Student: A loop of the target, an OB-fold protein from Eggerthella, carries a bulky tryptophan, with a phenylalanine two residues along. How does a 69-residue minibinder fare against this protein?

Target: MVYHAWKYDDPSLSYNSYTVADLLNELEGNAMRAKDAHKNELVQLKGYIAGFDASGSYVTVGTSDRWSFDDVRCDIETDEQKAILSDHSVGDYICLQGKITMVGELLGYSMDIHRIL

Starting binder: RSALRAELMDLVKEARDDEEGYDGIRDYIFEQFLDELEESDADGSEDDYLDYVEWQASRIVDKLKERLQ

Predicted complex (target, then binder):
Amino acid sequence: MVYHAWKYDDPSLSYNSYTVADLLNELEGNAMRAKDAHKNELVQLKGYIAGFDASGSYVTVGTSDRWSFDDVRCDIETDEQKAILSDHSVGDYICLQGKITMVGELLGYSMDIHRIL
Amino acid sequence: RSALRAELMDLVKEARDDEEGYDGIRDYIFEQFLDELEESDADGSEDDYLDYVEWQASRIVDKLKERLQ
Repeated sequence: MVYHAWKYDDPSLSYNSYTVADLLNELEGNAMRAKDAHKNELVQLKGYIAGFDASGSYVTVGTSDRWSFDDVRCDIETDEQKAILSDHSVGDYICLQGKITMVGELLGYSMDIHRIL
Repeated sequence: RSALRAELMDLVKEARDDEEGYDGIRDYIFEQFLDELEESDADGSEDDYLDYVEWQASRIVDKLKERLQ
């Protein structure tokens, strides 16, 4: 086991898998329960890139429904992540792992990216 | 959340012919988002979050206007 460039390369970490649509449906059903369930949770998130922050601080990942305005804000934590995401485009399907840091009734979900799969 | 979305749709319908009405809705969304951000312990840069909240408020109004075409 060799982890050196990134502290979240620990294979003992367990990530629960969700689509963006799954998380948004839970939020719409009961925001208090969604916050209790997902804040600080390690997740594997699947969805479609909705936008890139021009300064390189985050990307937004949403559903395939372009009418939806509820995206997950995914904060970029390393230069490696930034380089990988620079090769992507809006609309691309993406799978990433990280920790949910915010669950808001209006703002939706935010997370820190641990790795891009 | 469904109740807020329904309220916003009603407000956009009322403001359909009035550009100042749309600006008011955007400010309302922005204030709701700021209240939520203030209650959260988000670890991001405050400036990045304020820019994000402003952009989201504008995008929501634009999408609601498009939906009510």

Tutor: Every structure and effect here is a computed prediction, with no binding measurements behind it. The starting binder has no reliable placement on the target.

Student: What does Q56R+K63L do?

Tutor: The predicted effect is positive, making this the current lead. The binder now docks, with Arg56 in helix 3 hydrogen-bonding to the backbone of target Phe69 and Leu107. Leu63 lies against Phe69, whose ring plausibly prefers leucine to charged lysine, though either change could be responsible.

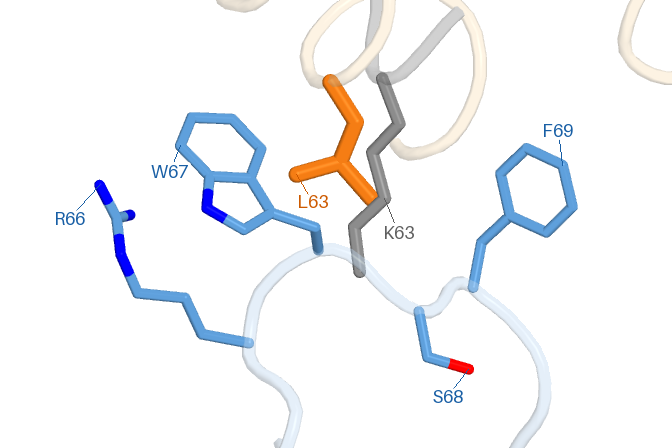
K63L beside target Trp67 and Phe69, with the old side chain gray, the new one orange and target residues blue. Each close-up shows one of several predicted models, with close polar atoms joined by dashes; a bond that most other predictions lack is treated as absent in the text.

Student: And D48M+E66K?

Tutor: The effect is neutral, so the lead stands. In helix 3, Asp48 grazes target Ser57 and Arg73, and methionine grazes only Arg73. Position 66 rests on target Trp67 with either charge.

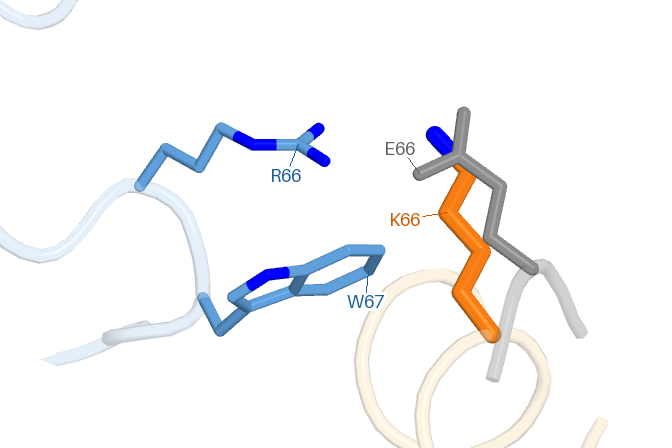
E66K near target Arg66 and Trp67.

Student: What about Y52D?

Tutor: It has a negative predicted effect and is dropped. Tyr52, in helix 3, lies against target Tyr58 and Arg73. Aspartate leaves the docking uncertain, suggesting that a charge complementary to arginine cannot replace the ring.

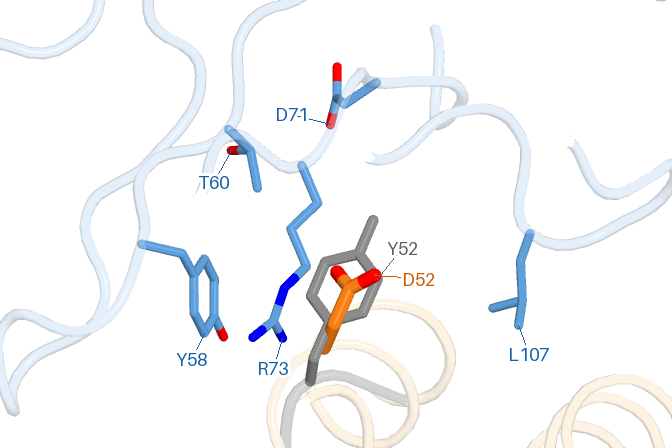
Y52D, laid onto the earlier design's pose, near target Tyr58 and Arg73.

Student: S40R+A42L?

Tutor: No real difference is predicted, and neither is kept. Arg40, in helix 2, presses on target Met102, which serine only brushes, and hydrogen-bonds to target Gly108's backbone. Loop residue Leu42 also reaches Met102. Losing binder Asp41's salt bridge to target Lys39 may offset these gains.

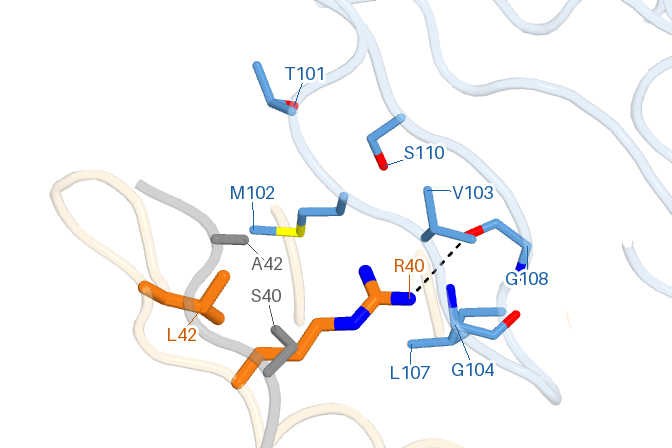
S40R+A42L near target Met102 and Gly108.

Student: How does R1K+Y52F fare?

Tutor: Its predicted effect is negative, so the lead remains. No dependable pose survives. Both changes look conservative, but lysine lacks the branched tip of binder Arg1, which pairs with target Glu28 and Asp70, and phenylalanine lacks Tyr52's hydroxyl. Either could matter.

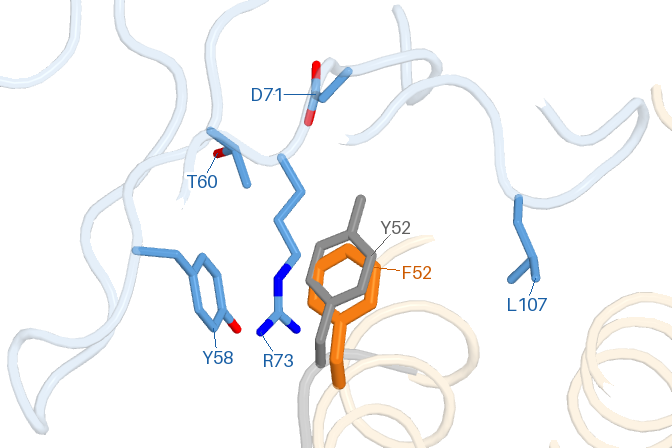
Y52F near target Tyr58 and Arg73.

Student: What comes of W55Y+E66M?

Tutor: A neutral result, and the pair is set aside. Trp55, in helix 3, leans on target Thr60, whereas the smaller tyrosine only skims that area. Met66 preserves the contact with target Trp67, while binder Asp41 loses its salt bridge.

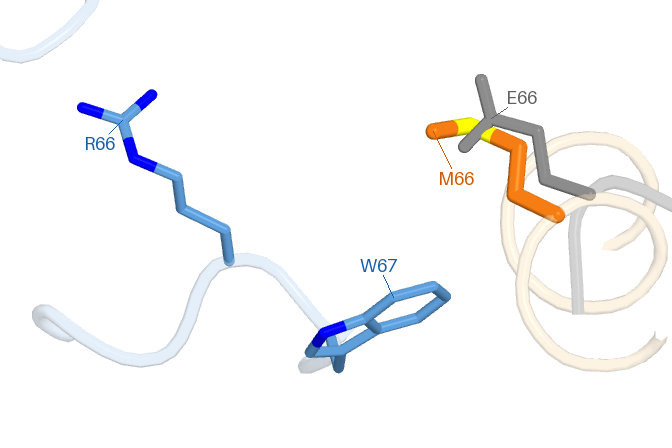
E66M beside target Arg66 and Trp67.

Student: R1N+R67M?

Tutor: The predicted effect is positive, and both carry forward. At the binder's N-terminus, asparagine gives up arginine's salt bridges and merely brushes target Glu28, Glu105 and Leu106. Met67, in helix 3, lies on target Trp67 as arginine does. These contacts don't explain the gain.

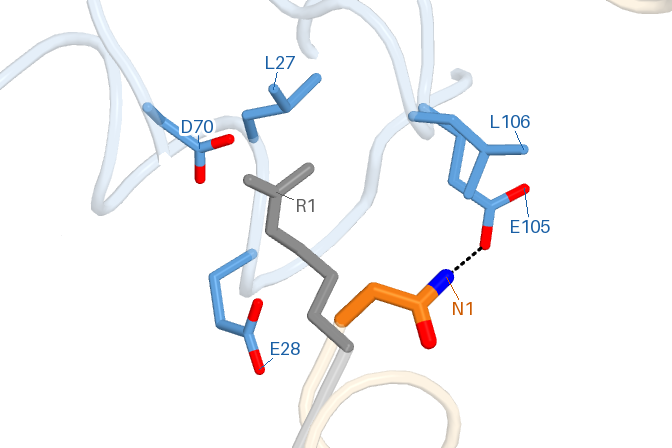
R1N near target Glu28, Asp70 and Glu105.

Student: And D51S?

Tutor: Neutral, leaving the lead as it is. Neither side chain at this helix 3 position keeps steady contact with the target.

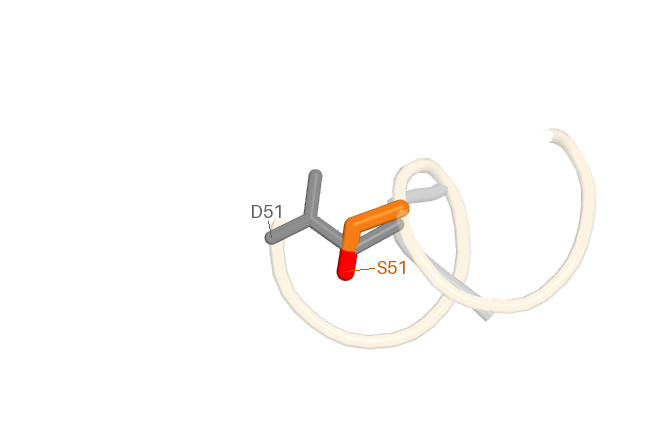
D51S, with no target residue close enough to draw.

Student: What about R5Y+W55Y?

Tutor: This variant becomes the lead, with a positive predicted effect. Tyr5, in helix 1, keeps arginine's contact with target Phe69 and adds packing and a hydrogen bond to target Asp70. Binder Arg59 replaces Arg56 at Phe69's backbone, and binder Met67 reaches Phe69 too. Position 55 stays marginal, so Tyr5 seems the likelier contributor, though it isn't tested alone.

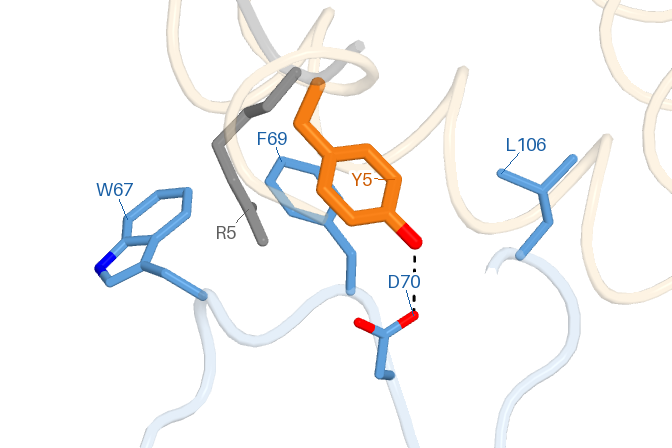
R5Y beside target Phe69 and Asp70.

Student: E36Y+E66T?

Tutor: The predicted effect is strongly negative, and both are discarded. The binder loses its defined pose. In the lead, helix 2's Glu36 accepts hydrogen bonds from the backbone of target Glu105, Leu106 and Leu107, an arrangement tyrosine cannot readily copy. Threonine also gives up binder Glu66's salt bridge to target Arg66, so the cause may be shared.

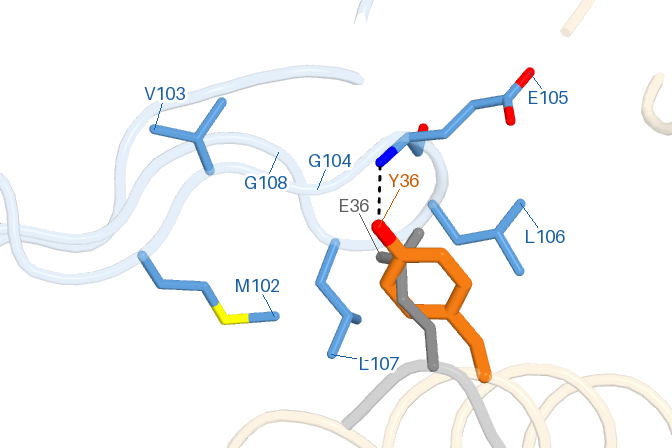
E36Y at the target loop around Glu105, Leu106 and Leu107.

Student: What does S40M do?

Tutor: Its predicted effect is positive, giving a new lead. Where serine hardly reaches target Met102, methionine spreads across Met102, Val103 and Gly104. A flexible nonpolar chain appears to suit this patch, even though binder Leu37 leaves Met102 and binder Glu36 moves close to the like-charged target Glu105.

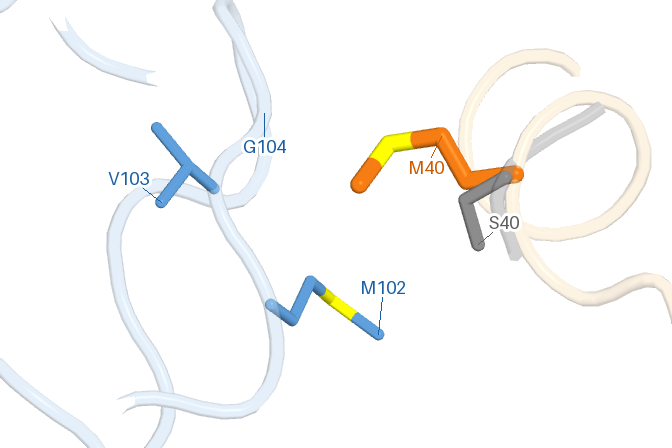
S40M beside target Met102, Val103 and Gly104.

Student: And M40A+L63I?

Tutor: Negative, by prediction, so the lead holds. Binder Ala40 is too short to keep methionine's contacts, a likely cost. Binder Ile63 still meets target Phe69 and adds Trp67, but the binder's first two residues lose their hydrogen bonds to target Glu28.

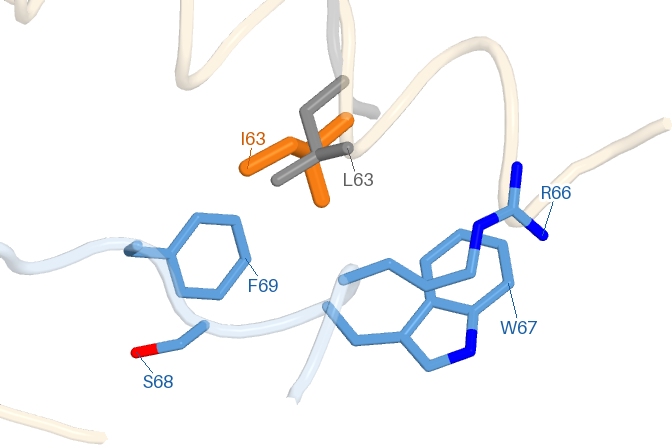
L63I near target Trp67 and Phe69.

Student: How about E36F+I60S?

Tutor: A large negative effect is predicted, and neither stays. Docking becomes unreliable. Phenylalanine cannot make binder Glu36's hydrogen bonds to the target loop, while small, polar serine replaces helix 3's Ile60 against target Phe69. Both are plausible causes.

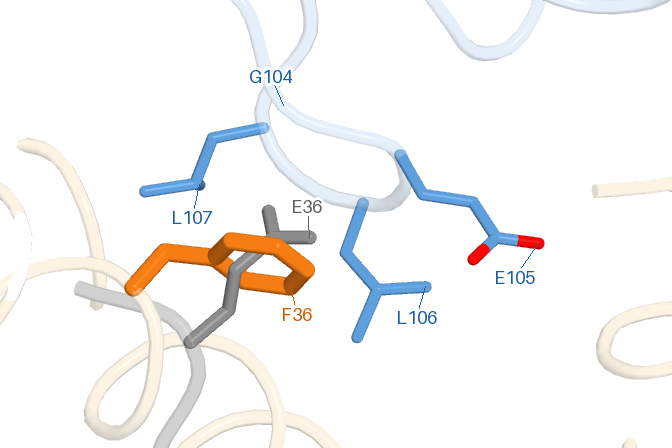
E36F near target Glu105, Leu106 and Leu107.

Student: Y52I+L64V?

Tutor: The lead is retained, as the predicted effect is sharply negative. The binder finds no convincing placement. Isoleucine removes the ring lying on target Tyr58 and Arg73, and valine shortens helix 3's Leu64, which touches target Phe69. Both newcomers are also beta-branched, which helices tend to disfavor.

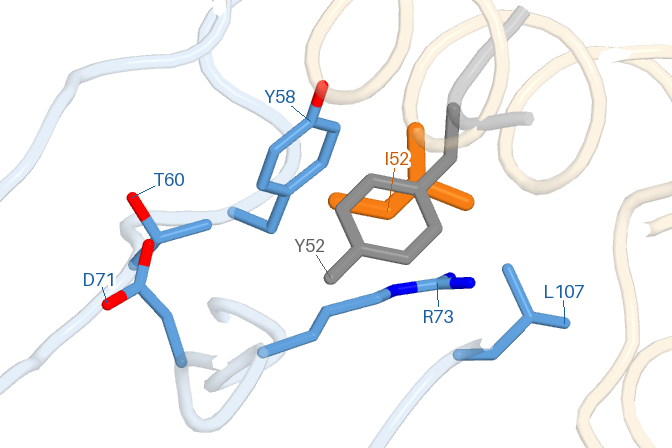
Y52I near target Tyr58 and Arg73.

Student: What happens with L4F+D23Q?

Tutor: The predicted effect is positive, and this takes over as lead. In helix 1, Leu4 only grazes target Leu106, while the larger phenylalanine settles against it. That nonpolar contact may explain the gain, although Gln23, in helix 2 and away from the target, could contribute indirectly.

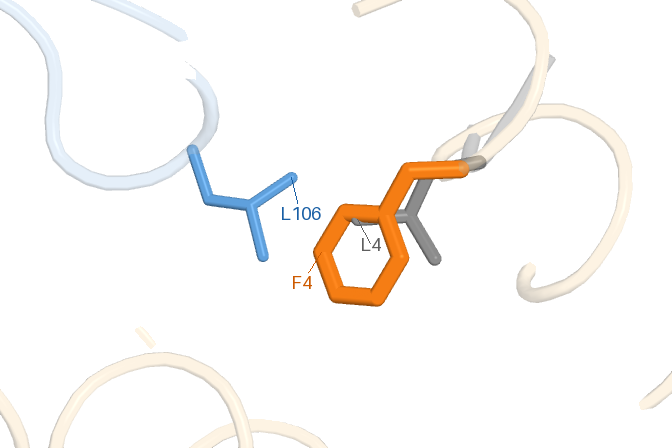
L4F beside target Leu106.

Student: N1R+F33L?

Tutor: This pair is not kept, since its predicted effect is negative. Binder Arg1 regains salt bridges to target Glu28 and Asp70, but Asn1's hydrogen bond to Glu28 goes, as do those from binder Ser2 to Glu28 and binder Tyr5 to Asp70. Leu33, in helix 2, meets target Leu106 and Leu107 as phenylalanine does.

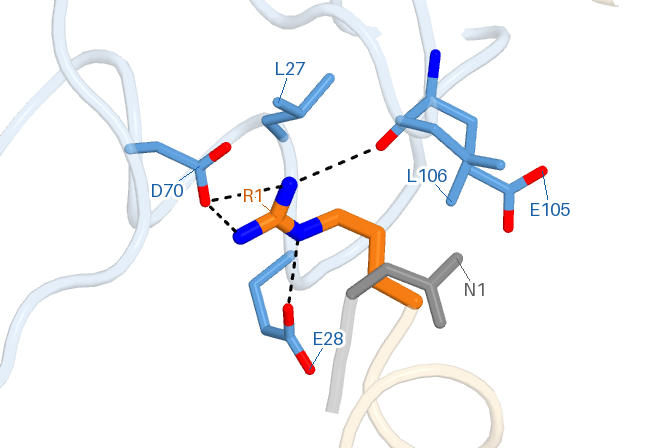
N1R near target Glu28, Asp70 and Glu105.

Student: And N1R alone?

Tutor: The predicted effect is strongly negative, so Asn1 stays. The same salt bridges form and the same hydrogen bonds vanish. Arginine seems to displace a better network made by its neighbors, despite its attractive charge. Leu33 apparently softens that loss in the previous variant.

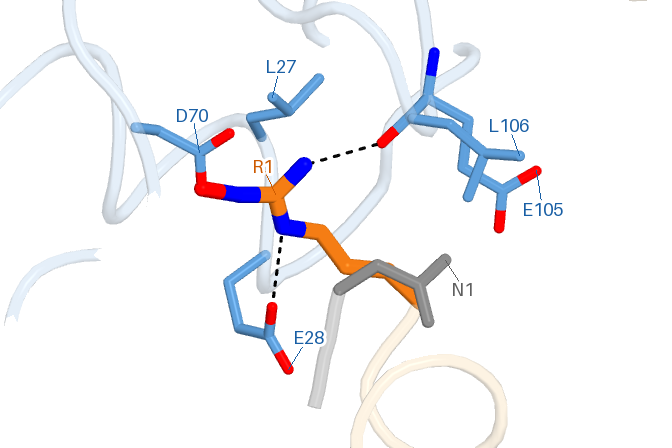
N1R alone, beside target Glu28, Asp70 and Glu105.

Student: Which design is best overall?

Tutor: The current lead, carrying R1N+L4F+R5Y+D23Q+S40M+W55Y+Q56R+K63L+R67M. It is predicted to be far better than the start, with a confidently modelled interface.

Final binder: NSAFYAELMDLVKEARDDEEGYQGIRDYIFEQFLDELEEMDADGSEDDYLDYVEYRASRIVDLLKEMLQ

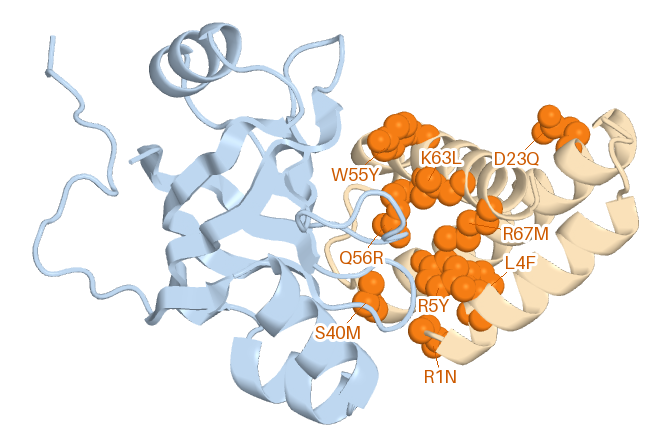
The final complex, with the target pale blue, the binder pale orange and side chains that differ from the start as orange spheres.

Student: So what does this target want from a binder?

Tutor: The predictions favor nonpolar cover for its loops. Binder Tyr5, Ile60, Leu63, Leu64 and Met67 surround target Phe69, with Met67 also on Trp67. Binder Phe4, Phe33 and Leu37 cover target Leu106 and Leu107, and Met40 lies over Met102. Binder Tyr49 and Tyr52 rest their rings on target Arg73.

They also favor well-placed polar groups. Binder Glu36 grips the backbone of target residues 105 to 107, and Arg56 and Arg59 bond to loop backbone too. Asn1 and Ser2 engage target Glu28, Tyr5 and Arg56 engage target Asp70, and Glu66 pairs with target Arg66.

In the binder, they argue against restoring Arg1 or putting aspartate at 52. Less certainly, because those changes come in pairs, they disfavor other replacements of Tyr52, aromatic rings at 36, and shorter side chains at 40, 60 and 64.